A nanobody against a helical surface of a MarR-type protein

A surface that mixes greasy side chains with acidic ones poses a double problem: a binder must shield the nonpolar groups from water without leaving buried charges unpaired. Such a site lay on the target, an HTH MarR-type domain-containing protein from an unclassified Novosphingobium. All structures here, and every reported gain or loss, were computational estimates and not measurements.

Target sequence: MFGEPAWDMLLELFVMRMQGSRVRIKNACIAASVPATTALRWIGLLEEHGLIIRSDDTVDHRVRWIELTDQAFHTMYDLLLEQALNDRAAAAADEPGERARSSAGGRR

Starting nanobody (VHH): QVQLQESGGGLVQAGGSLRLSCTVSGRISDRSAMGWFRQAAGKGREFVAAMRWGGSLGYHTDSVKGRFTISKDSAKNTMYLQMNSLKPEDTAVYYCAHREGGFPFSIPELYDNWGQGTQVTVSS

The predicted pose of the binder on its target:
Amino acid sequence: MFGEPAWDMLLELFVMRMQGSRVRIKNACIAASVPATTALRWIGLLEEHGLIIRSDDTVDHRVRWIELTDQAFHTMYDLLLEQALNDRAAAAADEPGERARSSAGGRR
Amino acid sequence: QVQLQESGGGLVQAGGSLRLSCTVSGRISDRSAMGWFRQAAGKGREFVAAMRWGGSLGYHTDSVKGRFTISKDSAKNTMYLQMNSLKPEDTAVYYCAHREGGFPFSIPELYDNWGQGTQVTVSS
Repeated sequence: MFGEPAWDMLLELFVMRMQGSRVRIKNACIAASVPATTALRWIGLLEEHGLIIRSDDTVDHRVRWIELTDQAFHTMYDLLLEQALNDRAAAAADEPGERARSSAGGRR
Repeated sequence: QVQLQESGGGLVQAGGSLRLSCTVSGRISDRSAMGWFRQAAGKGREFVAAMRWGGSLGYHTDSVKGRFTISKDSAKNTMYLQMNSLKPEDTAVYYCAHREGGFPFSIPELYDNWGQGTQVTVSS
């Protein structure tokens, strides 16, 4: 259950941190695309294990913020970079012995 | 169904080395995470290291960086933990674990399948 929807929430936090922005917990839950109670349970586990930080807004107490810790951010950065490099290497090597689909025939 | 079996534990003097193995039966997707956790007497399970099955990078907790190295042999469906420069505080039962998702790696509650554990004891 803590699979792709939880990953989508973490990606949102990652992207927003790259942009210098904090995320409202409501928006993080929406990014997870699961019931709010489920998303809040996941947030609690992430916070317990030092992957996120929650904070209350000092002006509007109904607003709660969430952001990745430095540890989580750097780990995700390394993971996403590895995936991007692996995808590029796989694409470059994937064709030489594989089923012949006429991908070259689709050139303009 | 994924089943896990650890081996390679034992008694070793401080400064010594051990290599743990985790043999996996069943199919492991490239998106899966495989991890090592350890549990000292009277404590909870602590994250040691993990990797994506489809990747090559190891992610290690700070206290073991430079001493422990996670690796895999995909052809043998086996994950390894090379433990060097062992210290008495490394004494624990070591578990391998599997989850269908990748990151996060360090949350034991997210892992679906666990081995039975192998004891590592480091004497001073």

Numbering ran sequentially along each chain, not by an antibody scheme. The binder's CDR1 included positions 30 and 31, CDR2 positions 52 to 59, and CDR3 positions 99 to 110. Each variant was made from, and compared with, the best design so far, called the parent sequence. Its substitutions were carried forward only where stated.

1. Carrying p.Arg52Ser + p.Gly102Pro, the binder was predicted to attach more firmly, and became the parent sequence. Arg52 had packed on target Leu79 and formed a salt bridge with target Glu82; serine only grazed Leu79. Pro102 met target Trp7, where glycine had made no steady contact, and binder Arg99 gained a salt bridge with target Glu4. Proline may have stiffened CDR3, though neither substitution was tested alone.

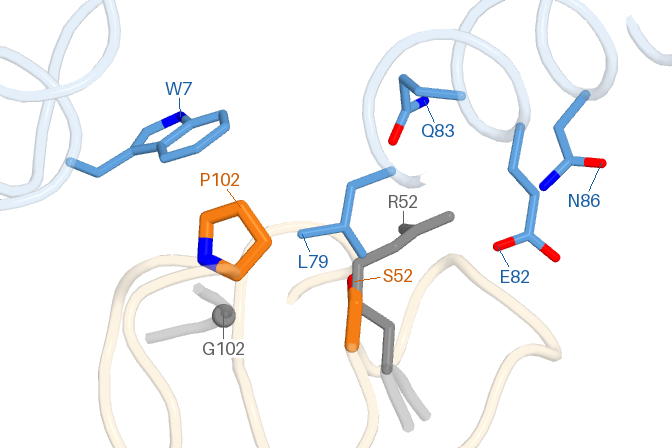
The p.Arg52Ser + p.Gly102Pro substitutions near target Trp7, Leu79 and Glu82, with old side chains gray, new ones orange and target residues blue. These views use one predicted model apiece and draw its polar contacts as dashes; a bond that most other predictions lack is treated as absent in the text.

2. With p.Gly54Asp + p.Phe103Ile + p.Ile107Phe + p.Leu110Phe, predicted binding was severely impaired relative to the parent sequence. No reliable complex emerged. Binder Phe103 had nestled among target Trp7, Leu10, Leu51, Ala72, Thr75, Met76 and Leu79, a largely nonpolar pocket that isoleucine might fill poorly. The other substitutions also altered contacting residues and could have contributed.

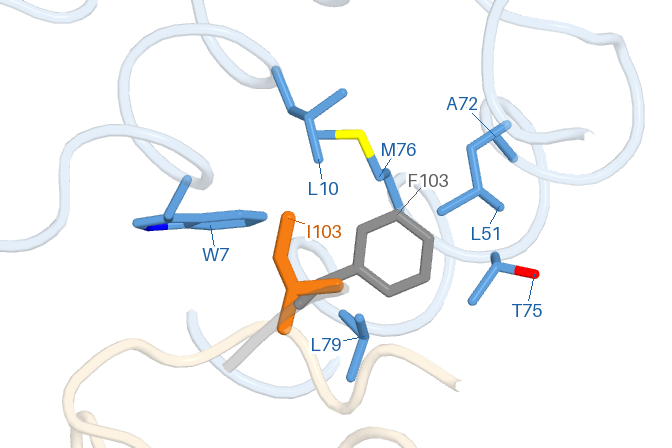
The p.Phe103Ile substitution, laid onto the parent's pose, among target Trp7, Leu10, Met76 and Leu79.

3. The combination p.Gly55Asn + p.Ser56Asp + p.Leu57Ile + p.Phe103Thr was a large predicted loss for binding. Its placement on the target was uncertain. Threonine offered the pocket a small, polar substitute for a ring, while aspartate replaced a serine that had hydrogen-bonded to target Glu82, potentially setting acid against acid.

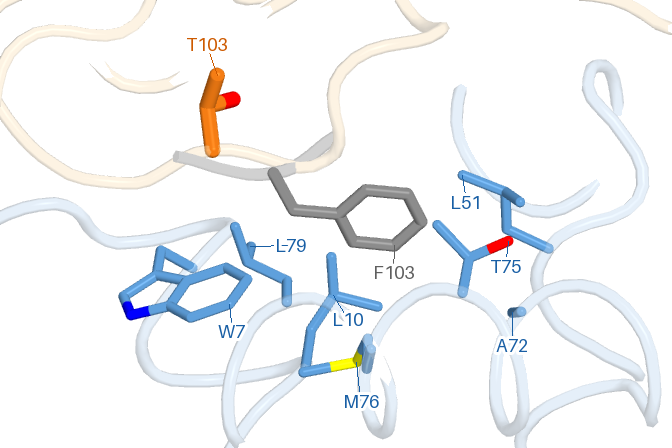
The p.Phe103Thr substitution with target Trp7, Leu10, Thr75 and Met76.

4. Carrying p.Arg31Ile + p.Leu57Thr + p.Arg99His, the binder was expected to attach far less firmly. No binding mode could be trusted. Arg31 had rested on target Met1 and Leu57 on target Glu82. Arg99 had paired with target Glu4, a role for which the shorter, mostly neutral histidine seemed ill suited.

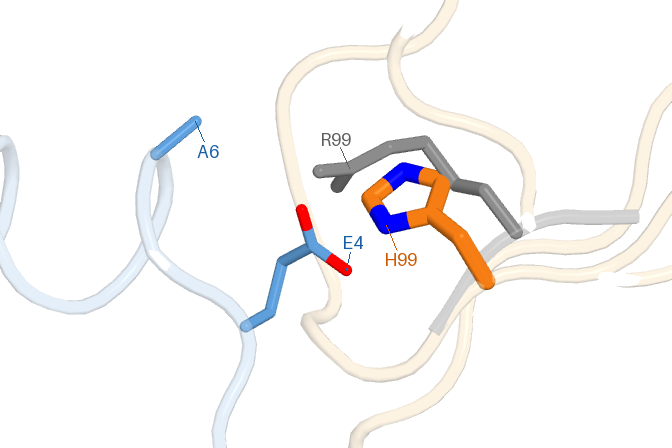
The p.Arg99His substitution beside target Glu4 and Ala6.

5. With p.Asp30Ser + p.Leu57Arg + p.Ser106Gln + p.Leu110Val, the binder was improved in predicted binding and became the parent sequence. Leu57 had lain against target Glu82, whereas arginine formed a salt bridge with target Asp78, plausibly a better match for this acidic stretch. Val110 kept leucine's contact with target Trp42, Gln106 only brushed the surface, and position 30 stayed clear of it. The gain came despite Pro102 slipping from target Trp7.

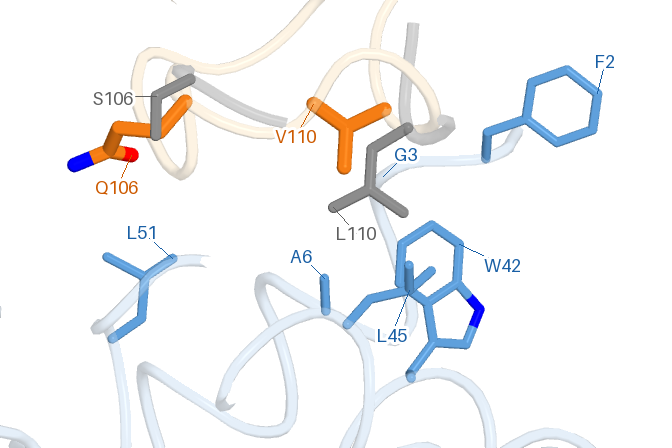
The p.Leu110Val + p.Ser106Gln substitutions near target Trp42, Leu45 and Leu51.

6. The pair p.Arg99Thr + p.Phe103Leu was, by calculation, a heavy loss for binding. The complex was left undefined. Leucine preserved the nonpolar character of the pocket residue but not its broad, flat face. Arg99 had only skimmed target Gly3 and Glu4 in this parent, although its charge may still have mattered.

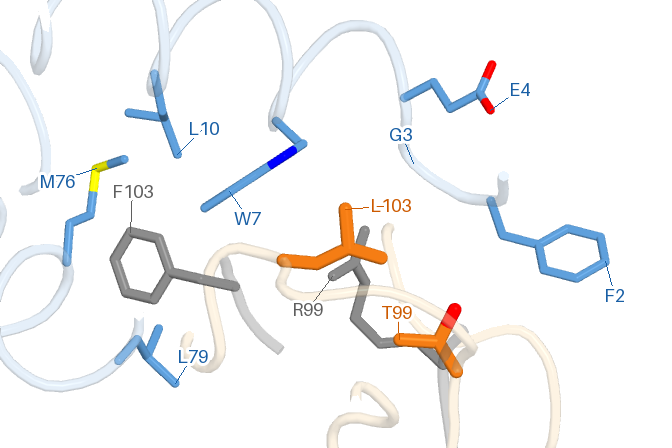
The p.Phe103Leu + p.Arg99Thr substitutions with target Glu4, Trp7, Leu10 and Met76.

7. Carrying p.Ser56Arg + p.Phe103Tyr + p.Gln106Val + p.Val110Asp, the binder was predicted to hold much less firmly. It found no dependable orientation. Tyrosine added a hydroxyl to the pocket's ring, and aspartate put a charge where valine had touched target Trp42; both groups are costly to strip of water. Arginine also replaced the small residue whose backbone had bonded to target Glu82.

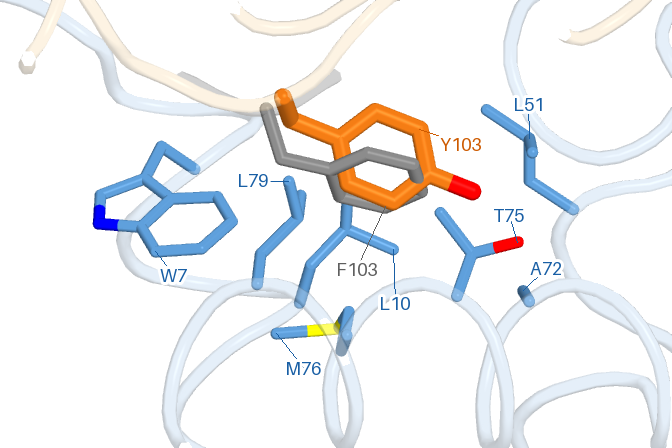
The p.Phe103Tyr substitution among target Trp7, Leu10, Ala72 and Met76.

8. With p.Pro102Lys + p.Pro104Ile + p.Glu109Ser, modelled binding was greatly impaired. No convincing complex formed. Pro104 had packed on target Ala6 and Leu10, and Glu109 on target Trp42 and Leu45. Removing the prolines on both sides of binder Phe103 may also have loosened the loop that presented it.

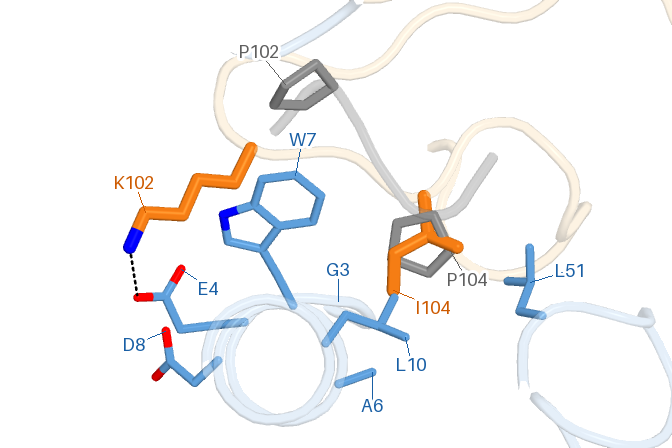
The p.Pro104Ile + p.Pro102Lys substitutions near target Ala6, Trp7 and Leu10.

9. The pair p.Arg57Glu + p.Phe105Leu was a major predicted loss for binding. The binder's position became unresolved. Glutamate reversed the charge that had paired with target Asp78, presumably turning attraction into repulsion, while leucine replaced a ring that had covered target Thr75 and Leu79.

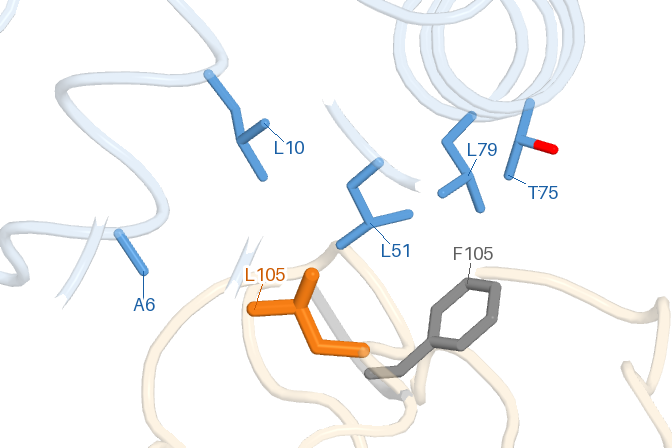
The p.Phe105Leu substitution beside target Thr75 and Leu79.

10. Carrying p.Arg57Asn + p.Tyr59Glu + p.Pro102Tyr, the binder was expected to attach far less firmly. Asn57 lost the salt bridge with target Asp78, and Glu59 exchanged tyrosine's packing on target Thr75 and Leu79 for a hydrogen bond to Thr75. Tyr102 gained packing on target Trp7 and Leu79, apparently too little to compensate.

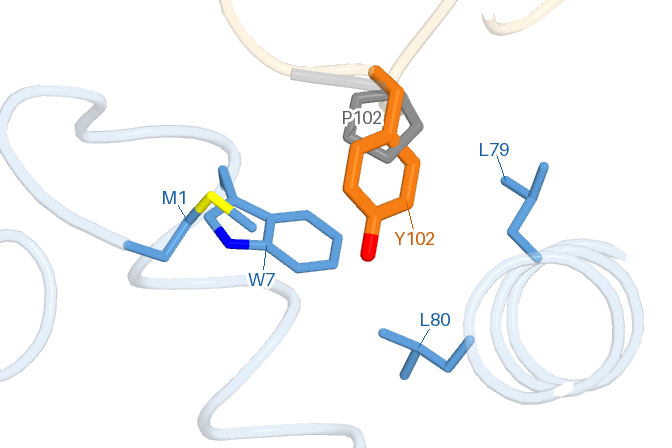
The p.Pro102Tyr substitution with target Trp7 and Leu79.

11. With p.Gly55Arg + p.Arg99Met + p.Phe105Ile, predicted binding was sharply impaired. No credible arrangement was found. Arginine might have suited nearby target Glu82, but it displaced a glycine that CDR2 perhaps needed for its shape. The variant also lacked the charge near target Glu4 and the ring over target Thr75 and Leu79.

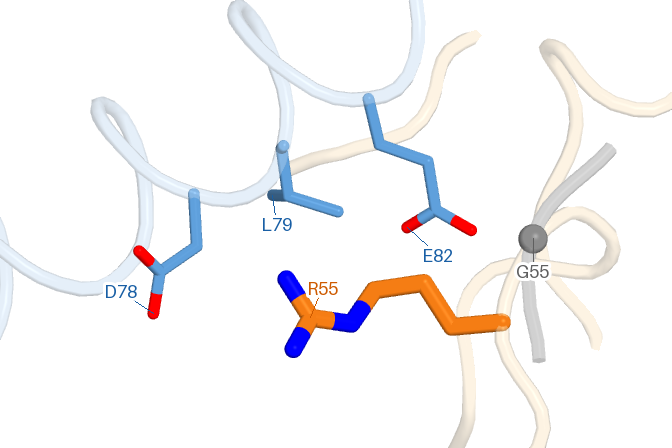
The p.Gly55Arg substitution near target Asp78, Leu79 and Glu82.

12. The set p.Arg31Met + p.Gly54Thr + p.Gly55Met + p.Tyr59Met was a predicted loss for binding. Thr54 kept the backbone hydrogen bond to target Asn86 and touched target Gln83, from which position 31 largely withdrew. Met55 reached target Leu79, but Met59 made no lasting contact. Losing tyrosine's cover of target Thr75 and Leu79 may have outweighed the additions.

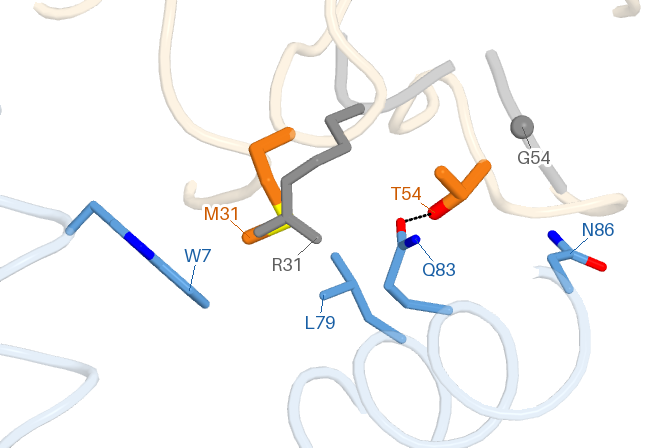
The p.Arg31Met + p.Gly54Thr substitutions with target Trp7, Gln83 and Asn86.

13. Carrying p.Phe103Tyr + p.Gln106Val + p.Val110Asp, the binder was computed to attach much less firmly. It had no well-defined position. This was variant 7 with binder Ser56 intact, so the remaining substitutions sufficed for the loss. Polar groups at the nonpolar contacts of positions 103 and 110 remained the likeliest cause.

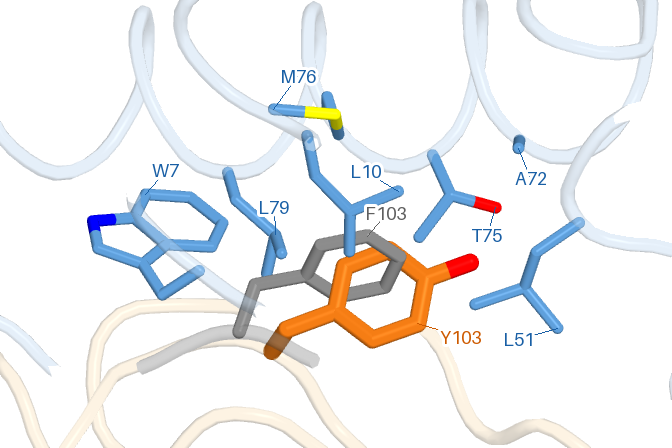
The p.Phe103Tyr substitution with target Trp7, Leu51, Thr75 and Leu79.

14. With p.Glu100Arg + p.Gln106Ser + p.Val110Met, the binder was improved in predicted binding and became the parent sequence. Valine had packed only on target Trp42; the longer, flexible methionine also reached target Ala6, Leu45 and Leu46. Arg100 merely grazed target Gly3 and Glu4, but replacing an acid there may have helped electrostatically. The restored Ser106 stayed peripheral, and binder Pro102 returned to target Trp7.

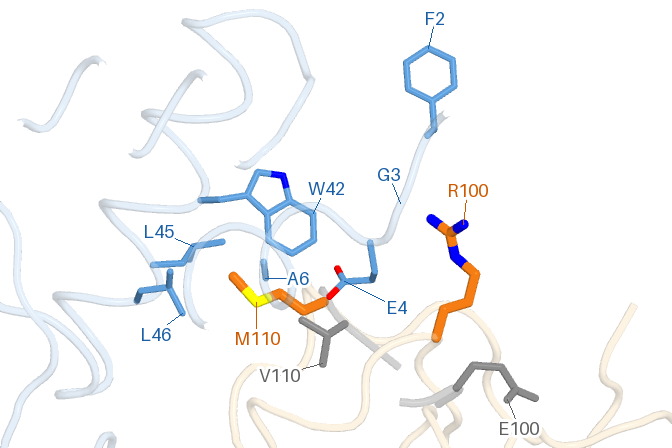
The p.Val110Met + p.Glu100Arg substitutions near target Glu4, Ala6, Trp42, Leu45 and Leu46.

15. The combination p.Tyr59Leu + p.Gly101Ser + p.Ile107Phe was a large computed loss for binding. Leu59 fell away from target Thr75 and Leu79, although Ser101 gained contact with target Glu4 and Trp7. Phe107 kept target Leu45 and His49 but traded Leu46 for Leu51. Binder Met110 also lost target Leu46, suggesting that the ring had disturbed their shared patch.

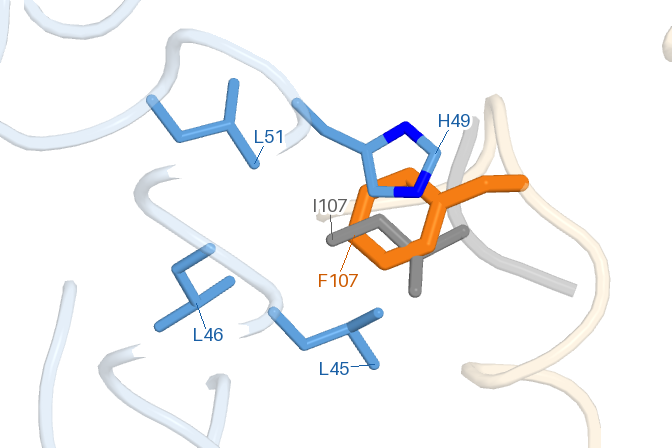
The p.Ile107Phe substitution with target Leu45, Leu46, His49 and Leu51.

16. Carrying p.Pro102Ile + p.Phe103Leu + p.Glu109Gly, the binder was predicted to attach less firmly. Leu103 occupied the pocket but lost target Leu10 and Ala72 while gaining Leu51, and Gly109 gave up target Leu45. Ile102 added target Leu79, and binder Arg31 paired with target Asp87. Leucine could thus sit in the pocket, perhaps less snugly, and had not necessarily caused the collapse of variant 6 by itself.

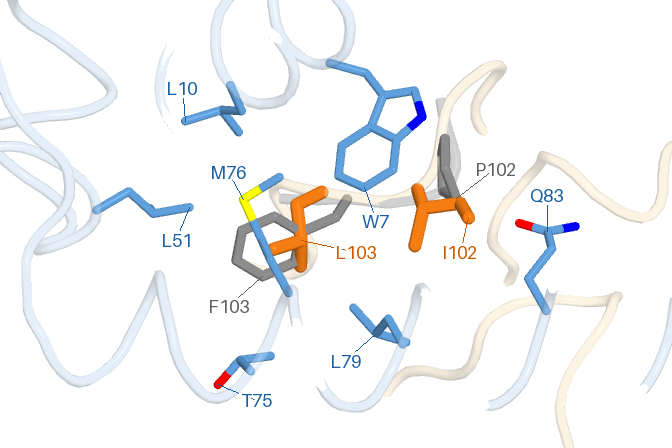
The p.Phe103Leu + p.Pro102Ile substitutions among target Trp7, Leu10, Leu51 and Leu79.

17. With p.Gly54Ala + p.Ile107Met, predicted binding was strongly impaired. Ala54 lost the backbone hydrogen bond to target Asn86, which threonine had retained in variant 12. Met107 kept isoleucine's partners and added target Leu51, while binder Met110 lost target Leu45. These modest shifts did not readily explain so large a decline.

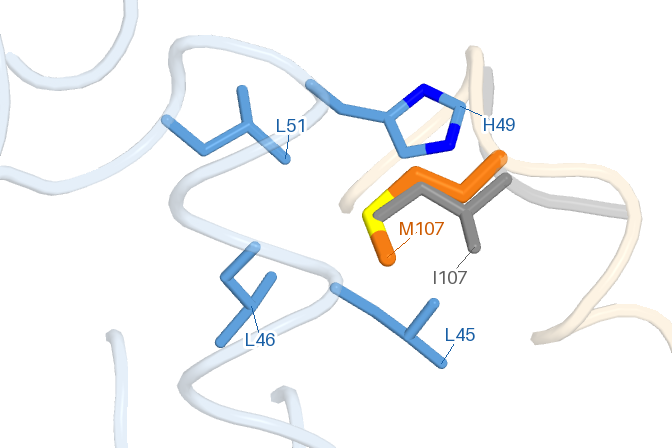
The p.Ile107Met substitution beside target Leu45, Leu46, His49 and Leu51.

18. The set p.Ser56Gly + p.Tyr59Ile + p.Gly101Asn + p.Glu109Tyr was a steep predicted loss for binding. Gly56 surrendered the hydrogen bonding to target Glu82, and Ile59 scarcely reached target Thr75. Asn101 bonded to target Glu4 and Trp7, and position 109 moved from target Leu45 to Trp42. The new bonds apparently could not offset a weaker CDR2 grip and thinner CDR3 packing.

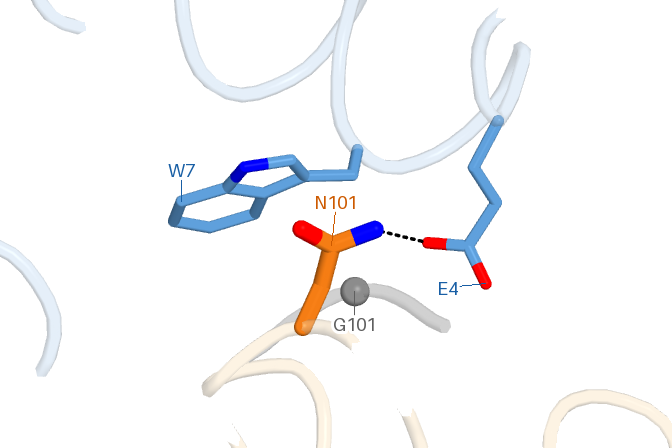
The p.Gly101Asn substitution with target Glu4 and Trp7.

19. Carrying p.Ser30Asn + p.Tyr59Trp + p.Pro104Leu, the binder was expected to attach far less firmly. Position 30 remained out of contact. Trp59 kept target Thr75 but lost Leu79, and Leu104 kept target Leu10 while exchanging Leu51 for Leu46. Binder Ser56 also lost a hydrogen bond to target Glu82, so the larger residues may have shifted both loops.

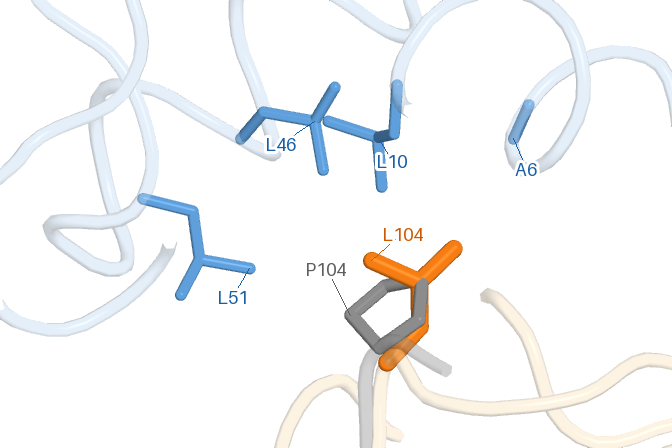
The p.Pro104Leu substitution near target Ala6, Leu10, Leu46 and Leu51.

Variant 14 was the best overall, with a confidently modelled interface and far better predicted binding than the start. It had accumulated p.Asp30Ser + p.Arg52Ser + p.Leu57Arg + p.Glu100Arg + p.Gly102Pro + p.Leu110Met.

Final sequence: QVQLQESGGGLVQAGGSLRLSCTVSGRISSRSAMGWFRQAAGKGREFVAAMSWGGSRGYHTDSVKGRFTISKDSAKNTMYLQMNSLKPEDTAVYYCAHRRGPFPFSIPEMYDNWGQGTQVTVSS

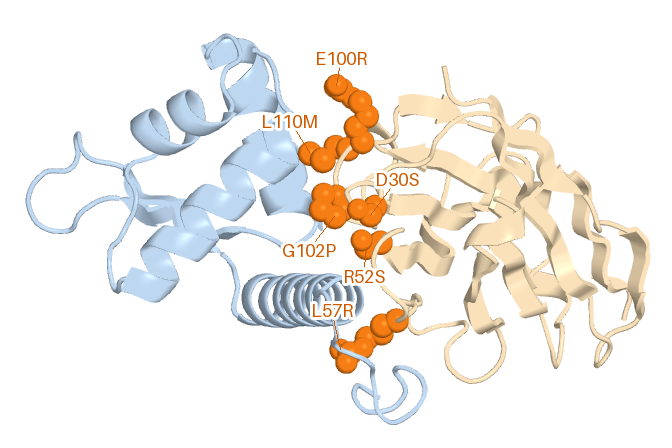
The whole final complex, with the target pale blue, the binder pale orange and side chains that differ from the start as orange spheres.

Because substitutions always came in groups, the preference at any one position remained an inference. The predictions favored a nonpolar CDR3 core: Phe103 in the pocket lined by target Trp7, Leu10, Ala72, Thr75, Met76 and Leu79, with proline on either side and Phe105 over target Leu79. Branched Ile107 and long, flexible Met110 suited target Leu45 and Leu46, with Glu109 resting alongside.

Around that core, the predictions favored Tyr59 over target Thr75 and Leu79, Arg57 opposite target Asp78, Arg99 opposite target Glu4, the hydroxyl of Ser56 at target Glu82, and the backbone of Gly54 at target Asn86. They disfavored variants that shrank the ring at 103, made 103 or 110 polar, replaced Tyr59, Pro104, Phe105 or Ile107, or removed the positive charge at 57 or 99. New contacts elsewhere did not make up for those changes in predicted binding.